# Side-chain changes in a minibinder against RsmD

The target is 16S rRNA (guanine(966)-N(2))-methyltransferase RsmD from Chloroflexota.

Target sequence: MPLRVIAGSARGVRLQTPRGSATRPTSARLRESLFGMLEAADADLSSVLDLYAGSGALGIEALSRGAGRCVFVESSRRVCRVLRDNLERAGMSDRGEVVSGRIGRWRAHEDDRFTLVLADPPYDDGGAWRAIERAIEGAIAPGALIAVEHAARNQAPAALGGCAVWRRRRQGDGAIAAYRCLVSREEAEEPQP

Starting binder sequence: DIPEFRQDIENLKSLIDATKDKIMALIAAGDPRLRKELRREKASLISYQAGLANLQEQLREAQ

Predicted structure:
């Protein structure tokens, strides 16, 4: 099945998929449902993180829909090459940064302040939830959303990274758990010494 | 699904209680080196409380 950008400035662009991937690509239906959910929430797309990026389908979709920038984290150098080619196909190379890194070890910088985190870990990776939390610790902006694809048969946790589950979606064998991270008034108003 | 929301509600209630306990302990310690952690726990508490209210509302609407 061809992988295509669904909407936005790169709508209809074909993306290459990595051969021998350990995970299924997110289906077009599930991606559409995810981005519909983000749109209904008026998600801030200023700064996006795509963990377990693979082909980059999630992060590229966000860029096509107007995201300000996206950092893609992918452990395989071969897959990173495919991802960079896909960014070029979509005309998004200037707003995308591809980082070769293992999610269990790579960590976002605290100044990154991501407003949206997208993750599509392998369905059989039970450690992925904790790895995602470690990767984003201290690096998400107030009001951020976190969306994680997982196997529909598995139960996603009620909270992730200090953010509570806000929505769940299921489509075929895949599911999305979305988490909302609210801003405390006290934190936003505290002066810096 | 509705059964999943019921478990999420119970899990959030537990997280709220645990987070309140952590906040109380951090305030009692009064250690300025833990100021960032205290802020994070307060933000999490707000998020968990709002998340709990959201899920309870969704459950009511489905009945």
């Amino acid at each position: 099945m061809p992988l295509r950008v669904i909407a936005g400035s790169a709508r209809g662009v074909r993306l290459q998929t990595p051969r021998g991937s350990a995970t299924r690509p997110t289906s077009a239906r599930l991606r559409e449902s995810l981005f519909g959910m983000l749109e209904a929430a008026d998600a801030d797309l200023s700064s996006v993180l795509d963990l377990y990026a693979g082909s980059g389908a999630l992060g590229i979709e966000a860029l096509s829909r107007g995201a300000g920038r996206c950092v893609f984290v992918e452990s395989s150098r071969r897959v990173c090459r495919v991802l960079r080619d896909n960014l070029e196909r979509a005309g998004m190379s200037d707003r995308g940064e591809v980082v070769s890194g293992r999610i269990g070890r790579w960590r976002a910088h605290e100044d990154d302040r991501f407003t949206l985190v997208l993750a599509d870990p392998p369905y059989d990776d039970g450690g992925a939830w904790r790895a995602i939390e470690r990767a984003i610790e201290g690096a998400i902006a107030p009001g951020a959303l976190i969306a994680v694809e997982h196997a529909a048969r598995n139960q996603a946790p009620a909270a992730l990274g200090g953010c509570a589950v806000w929505r769940r979606r299921r489509q075929g064998d895949g599911a999305i758990a979305a988490y909302r991270c609210l801003v405390s008034r006290e934190e936003a108003e505290e002066p810096q010494p | 699904d509705i059964p999943e929301f019921r478990q999420d509600i119970e899990n959030l209630k537990s997280l709220i209680d645990a987070t309140k306990d952590k906040i109380m302990a951090l305030i009692a310690a009064g250690d300025p080196r833990l100021r960032k952690e205290l802020r994070r726990e307060k933000a999490s508490l707000i998020s968990y409380q709002a998340g709990l209210a959201n899920l309870q509302e969704q459950l009511r609407e489905a009945q």

All structures and outcomes here are computed predictions, and none has been confirmed by experiment.

## Asparagine in place of Ser47

Problem: Ser47, on the binder's second helix, only grazes the target's Gly162, Ala164, Cys181 and Leu182. What does asparagine do here?

Solution: The modelled interface improves, and the change is kept. Asn47 hydrogen-bonds to the target backbone at Gly162, Leu182 and Val183 and rests against Cys181. Its longer amide probably reaches groups that serine cannot. Nearby, binder Ser44 and Ile46 gain contacts with target Arg185 and Val183, respectively.

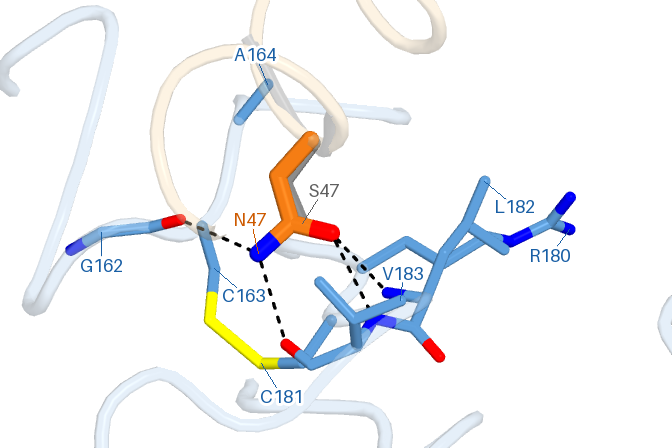
Asparagine (orange) in place of Ser47 (gray), with target residues including Gly162, Cys181, Leu182 and Val183 (blue). Here and below, any dashes link polar atoms that lie close in one sampled model; the text follows the consensus of the predictions, so the two can differ.

## Tyrosine in place of Asn11, tryptophan in place of Leu15

Problem: On the binder's first helix, Asn11 brushes target Gln155 and Ala158, while Leu15 brushes target Ala159. How do two aromatic side chains fare?

Solution: This mutant underperforms the best design so far in silico and is dropped. Tyr11 lies against Ala158, but Trp15 finds no lasting partner. The bulk may fit poorly, though neither change can be blamed alone.

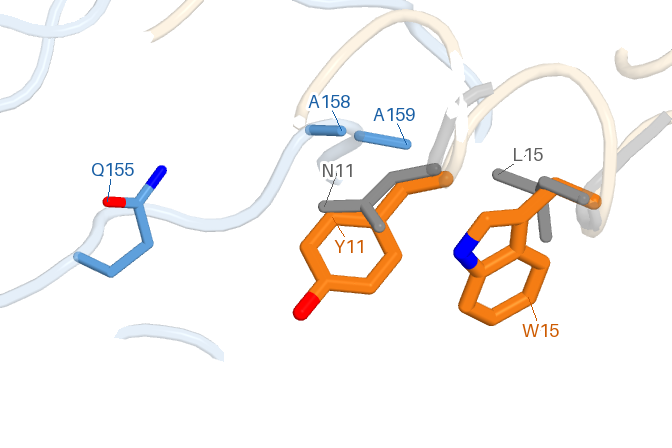
Tyrosine in place of Asn11 and tryptophan in place of Leu15, with target Gln155, Ala158 and Ala159.

## Tryptophan in place of Asn47

Problem: Binder Asn47 bonds to the backbone of target Gly162, Leu182 and Val183. What happens with tryptophan?

Solution: The mutant is predicted to bind far more weakly, so asparagine stays. Trp47 touches target Gly162 and Cys181 but retains only the bond to Leu182, and binder Ser44 and Ile46 lose their contacts. The large ring probably cannot reproduce the amide's network.

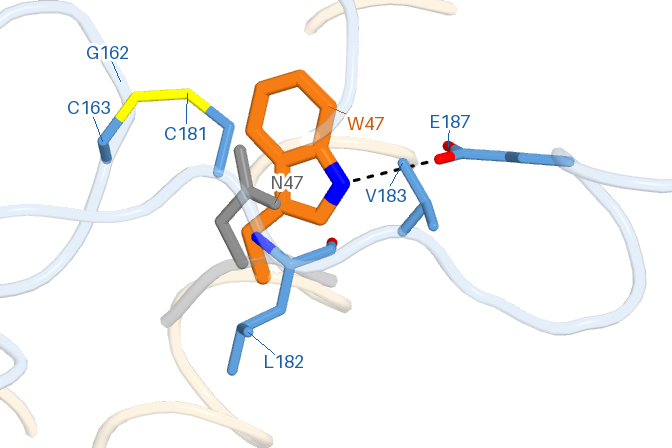
Tryptophan in place of Asn47, with target Gly162, Cys181, Leu182 and Val183.

## Leucine in place of Asn47

Problem: Leucine is close to asparagine in size, but nonpolar. How does it do against the same stretch of target backbone?

Solution: The modelled interface deteriorates sharply, and Asn47 again stays. Leu47 contacts target Val183, Arg185 and Ala188, but the backbone hydrogen bonds are gone. Together with the tryptophan result, this suggests that those bonds matter more than filling space.

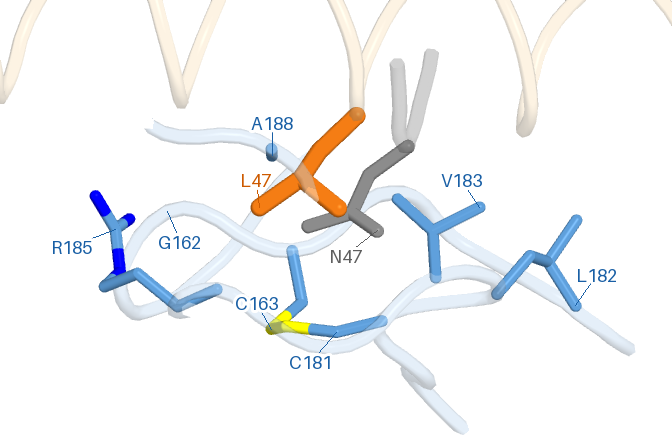
Leucine in place of Asn47, with target Gly162, Val183, Arg185 and Ala188.

## Threonine in place of Ser44

Problem: Binder Ser44 hydrogen-bonds to target Arg185. Does threonine's extra methyl group matter?

Solution: The prediction hardly moves, and serine is retained. Thr44 makes the same bond, presumably because it also carries a hydroxyl.

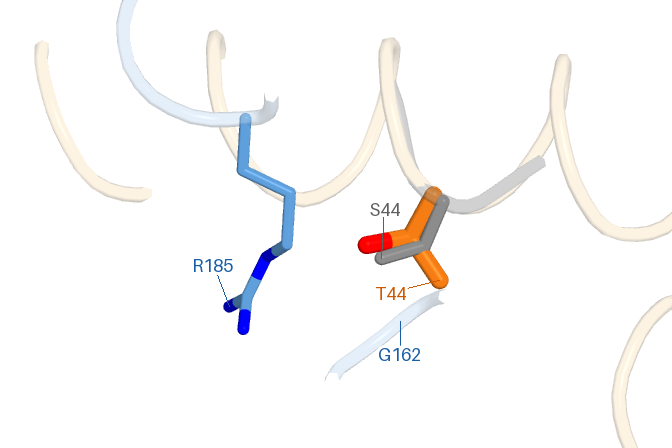
Threonine in place of Ser44, with target Gly162 and Arg185.

## Alanine in place of Asn11

Problem: Binder Asn11 makes only faint contact with target Gln155 and Ala158. What follows from shortening it to alanine?

Solution: This mutant outperforms the best design so far in silico and takes its place. Ala11 merely skims Ala158, so the contacts do not explain the gain. One possibility is that it removes a polar group that had no good partner.

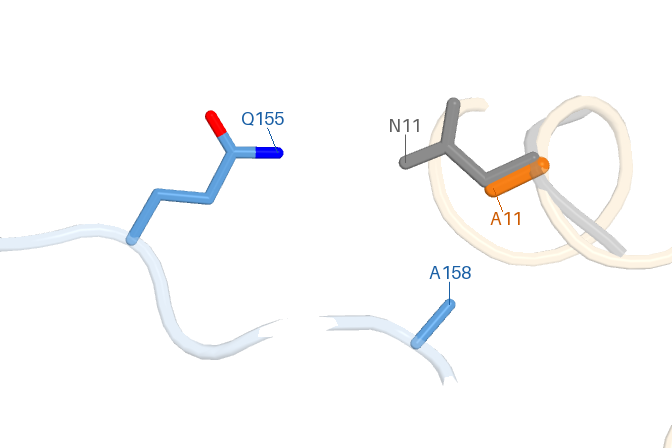
Alanine in place of Asn11, with target Gln155 and Ala158.

## Methionine in place of Leu12

Problem: Leu12, on the binder's first helix, sits against target Ala158 and Ala164. How does the more flexible methionine compare?

Solution: Predicted binding is about the same, and leucine stays. Met12 covers both alanines, and binder Leu55 gains contact with target Val165. Either nonpolar side chain seems to suit this patch.

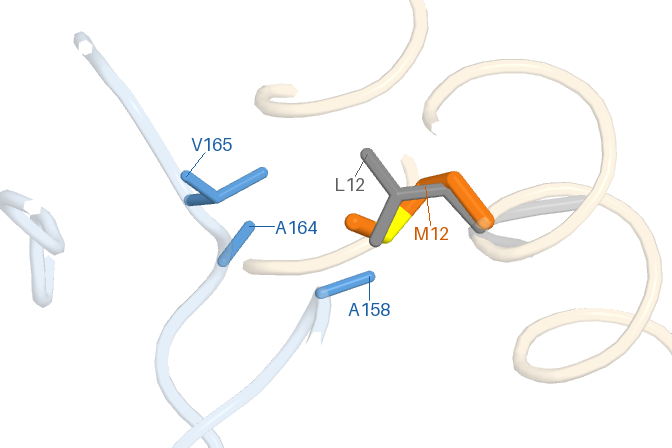
Methionine in place of Leu12, with target Ala158, Ala164 and Val165.

## Proline in place of Lys36

Problem: Lys36, on the binder's second helix, forms a salt bridge with target Glu189. What is the effect of proline?

Solution: The mutant performs similarly in silico and is not adopted. Pro36 has no stable target contact, and binder Arg40 loses its salt bridge to target Glu186, while binder Ala50 gains contact with target Leu182. These charge pairs may contribute little.

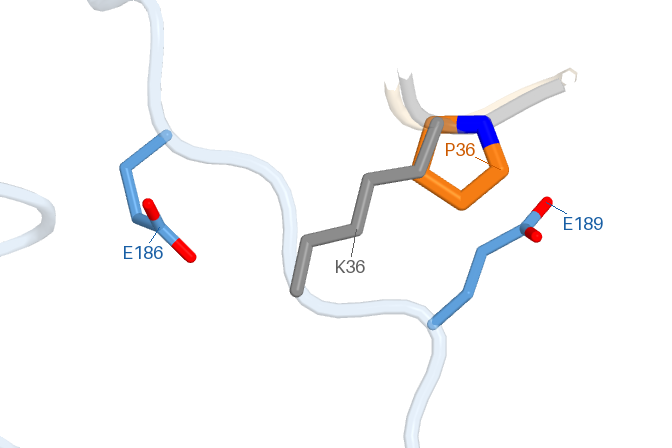
Proline in place of Lys36, with target Glu186 and Glu189.

## Glutamine in place of Glu4, valine in place of Leu55

Problem: Glu4, on the binder's first helix, forms salt bridges with target Arg168 and Arg170. Leu55, on the second, lightly touches target Val165 and Trp166. What if the first loses its charge and the second shrinks?

Solution: The mutant is predicted to bind more tightly, and both changes are carried forward. Gln4 still lies along Arg168 without the salt bridges, and Val55 grazes Val165. Target Arg167 gains a hydrogen bond from binder Asn54 and a contact from binder Gln58, while binder Leu12 loses target Ala164. The helices may settle differently, but the credit cannot be assigned to either change.

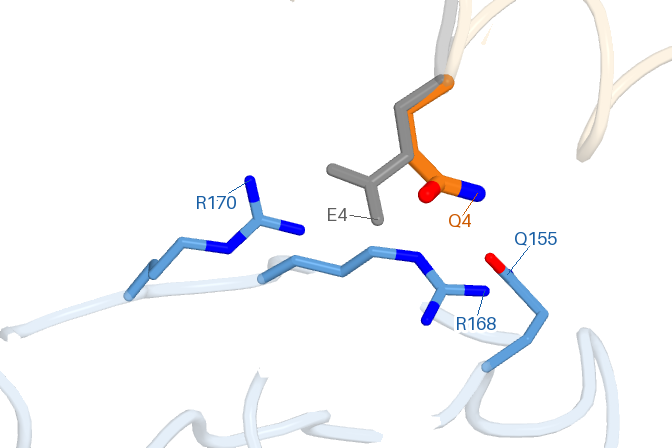
Glutamine in place of Glu4, with target Gln155, Arg168 and Arg170.

## Valine in place of Ile46, arginine in place of Gln58

Problem: On the binder's second helix, Ile46 rests on target Val183, while Gln58 bonds to the backbone of target Trp166 and touches Arg167. What do valine and arginine do together?

Solution: The modelled interface holds level, and neither change is kept. Val46 still reaches Val183. Arg58 loses the backbone bond and lies against the similarly charged Arg167, so the contacts leave the even result unexplained.

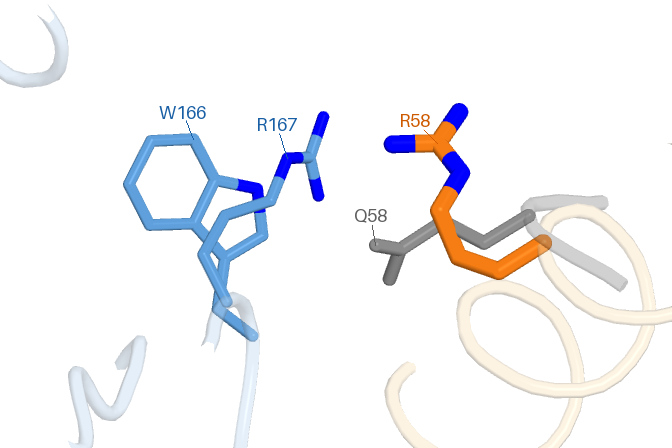
Arginine in place of Gln58, with target Trp166 and Arg167.

## Alanine in place of Ser44

Problem: Binder Ser44 offers a hydroxyl to target Arg185. What happens when alanine removes it?

Solution: The change is expected to be neutral, and serine remains. Ala44 loses the hydrogen bond and just brushes target Gly162, which suggests that the bond is dispensable.

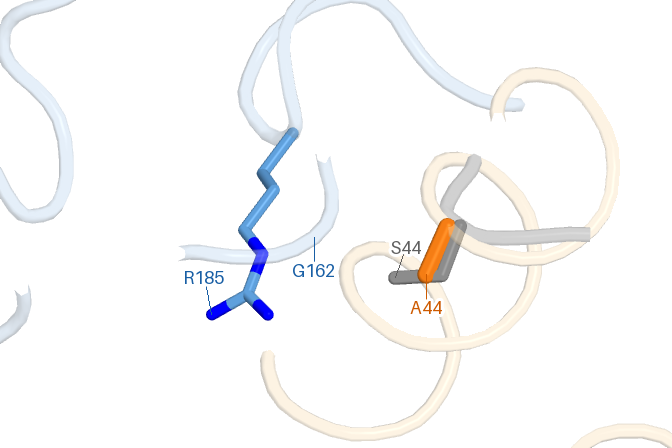
Alanine in place of Ser44, with target Gly162 and Arg185.

## Alanine in place of Lys42

Problem: Lys42, on the binder's second helix, has no persistent target contact. Does alanine make a difference?

Solution: Little changes in silico, so lysine stays. Ala42 has no steady partner either, and the position probably lies outside the working interface.

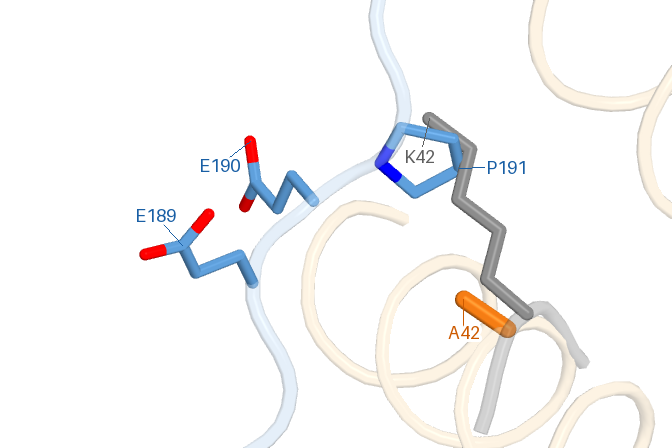
Alanine in place of Lys42, with target Glu189, Glu190 and Pro191.

## Glycine in place of Ala43

Problem: Binder Ala43 leans on target Arg185. How does glycine, which generally favors helices less, fare here?

Solution: Predicted binding is essentially unchanged, and alanine is retained. Gly43 only skirts target Val183 and Ala188, so the methyl contact appears to add little.

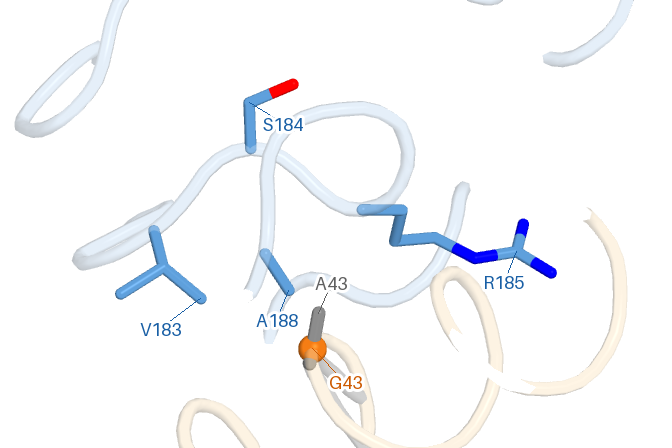
Glycine in place of Ala43, with target Val183, Arg185 and Ala188.

## Arginine in place of Gln58

Problem: Binder Gln58 engages the backbone of target Trp166 and lies beside Arg167. What does arginine do with binder Ile46 left intact?

Solution: This mutant roughly matches the best design so far in silico and is set aside. Arg58 again loses the bond but still touches Arg167. Solvent may soften the repulsion between their charges.

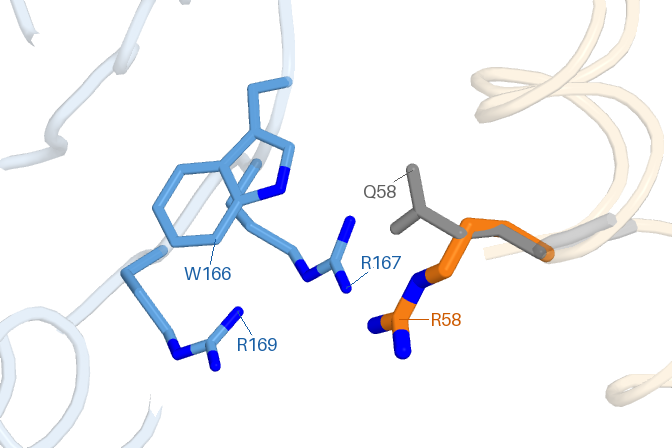
Arginine in place of Gln58, with target Trp166, Arg167 and Arg169.

## Lysine in place of Gln58

Problem: Lysine carries its positive charge on a smaller group. How does it do where binder Gln58 meets target Trp166 and Arg167?

Solution: It is expected neither to help nor to hurt, and glutamine stays. Lys58 also rests against Arg167 without the backbone bond, suggesting that a long side chain is enough here.

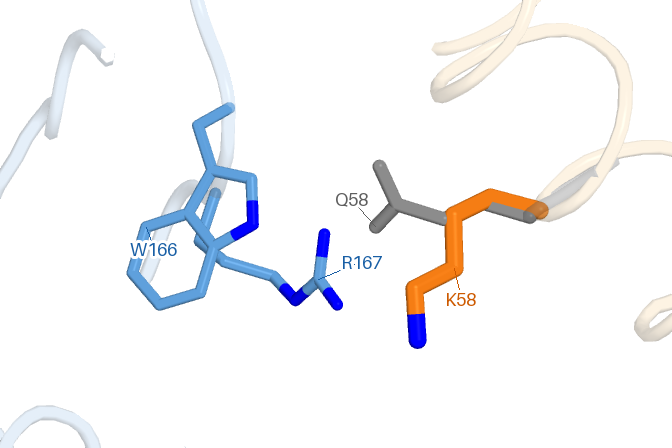
Lysine in place of Gln58, with target Trp166 and Arg167.

## Proline in place of Lys36, alongside Gln4 and Val55

Problem: In the best design so far, binder Lys36 now only grazes target Glu186. What does proline do in this setting?

Solution: The modelled interface is about as good as before, and lysine is retained. Pro36 again makes no lasting contact, consistent with a peripheral position.

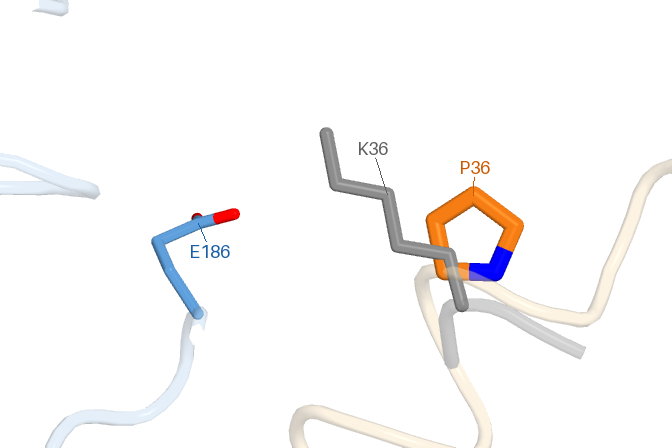
Proline in place of Lys36, with target Glu186.

## The best design and what the predictions favor

The best design overall has glutamine in place of Glu4, alanine in place of Asn11, asparagine in place of Ser47 and valine in place of Leu55. It is predicted to bind far more tightly than the start, and its interface is modelled with confidence.

Final binder sequence: DIPQFRQDIEALKSLIDATKDKIMALIAAGDPRLRKELRREKASLINYQAGLANVQEQLREAQ

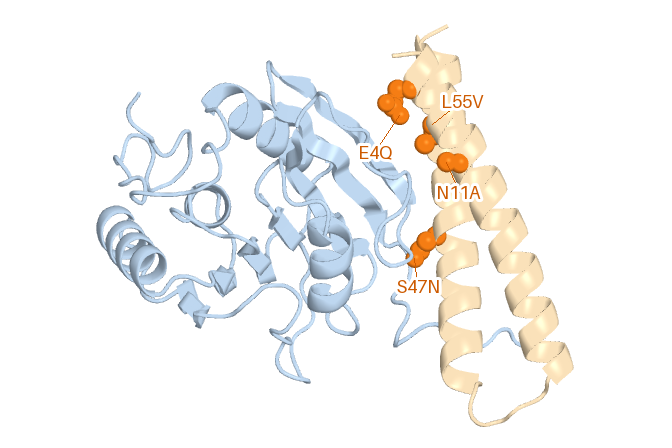
The whole final complex, with the target pale blue, the binder pale orange and the side chains that differ from the start as orange spheres.

Above all, the predictions favor asparagine at binder position 47, bonding to the target backbone at Gly162, Leu182 and Val183. Tryptophan and leucine are both expected to hurt badly there. Nonpolar contacts surround this anchor: binder Ile46 meets target Val183, Tyr48 meets target Ala159 and Gly162, and Ala50 meets target Leu182. Farther along, the binder's Asn54 and Gln58 amides engage the target's Trp166 backbone and Arg167, although arginine or lysine serves about equally at 58.

On the binder's first helix, Asp8 pairs with target Arg168, and leucine or methionine at 12 covers target Ala158. The predictions favor a small alanine at 11 and disfavor tyrosine there combined with tryptophan at 15. Binder Gln4 and Val55 are supported only as a pair. Binder positions 36, 42, 43 and 44 tolerate the changes tried, so their side chains appear to matter much less than the backbone bonds made by Asn47.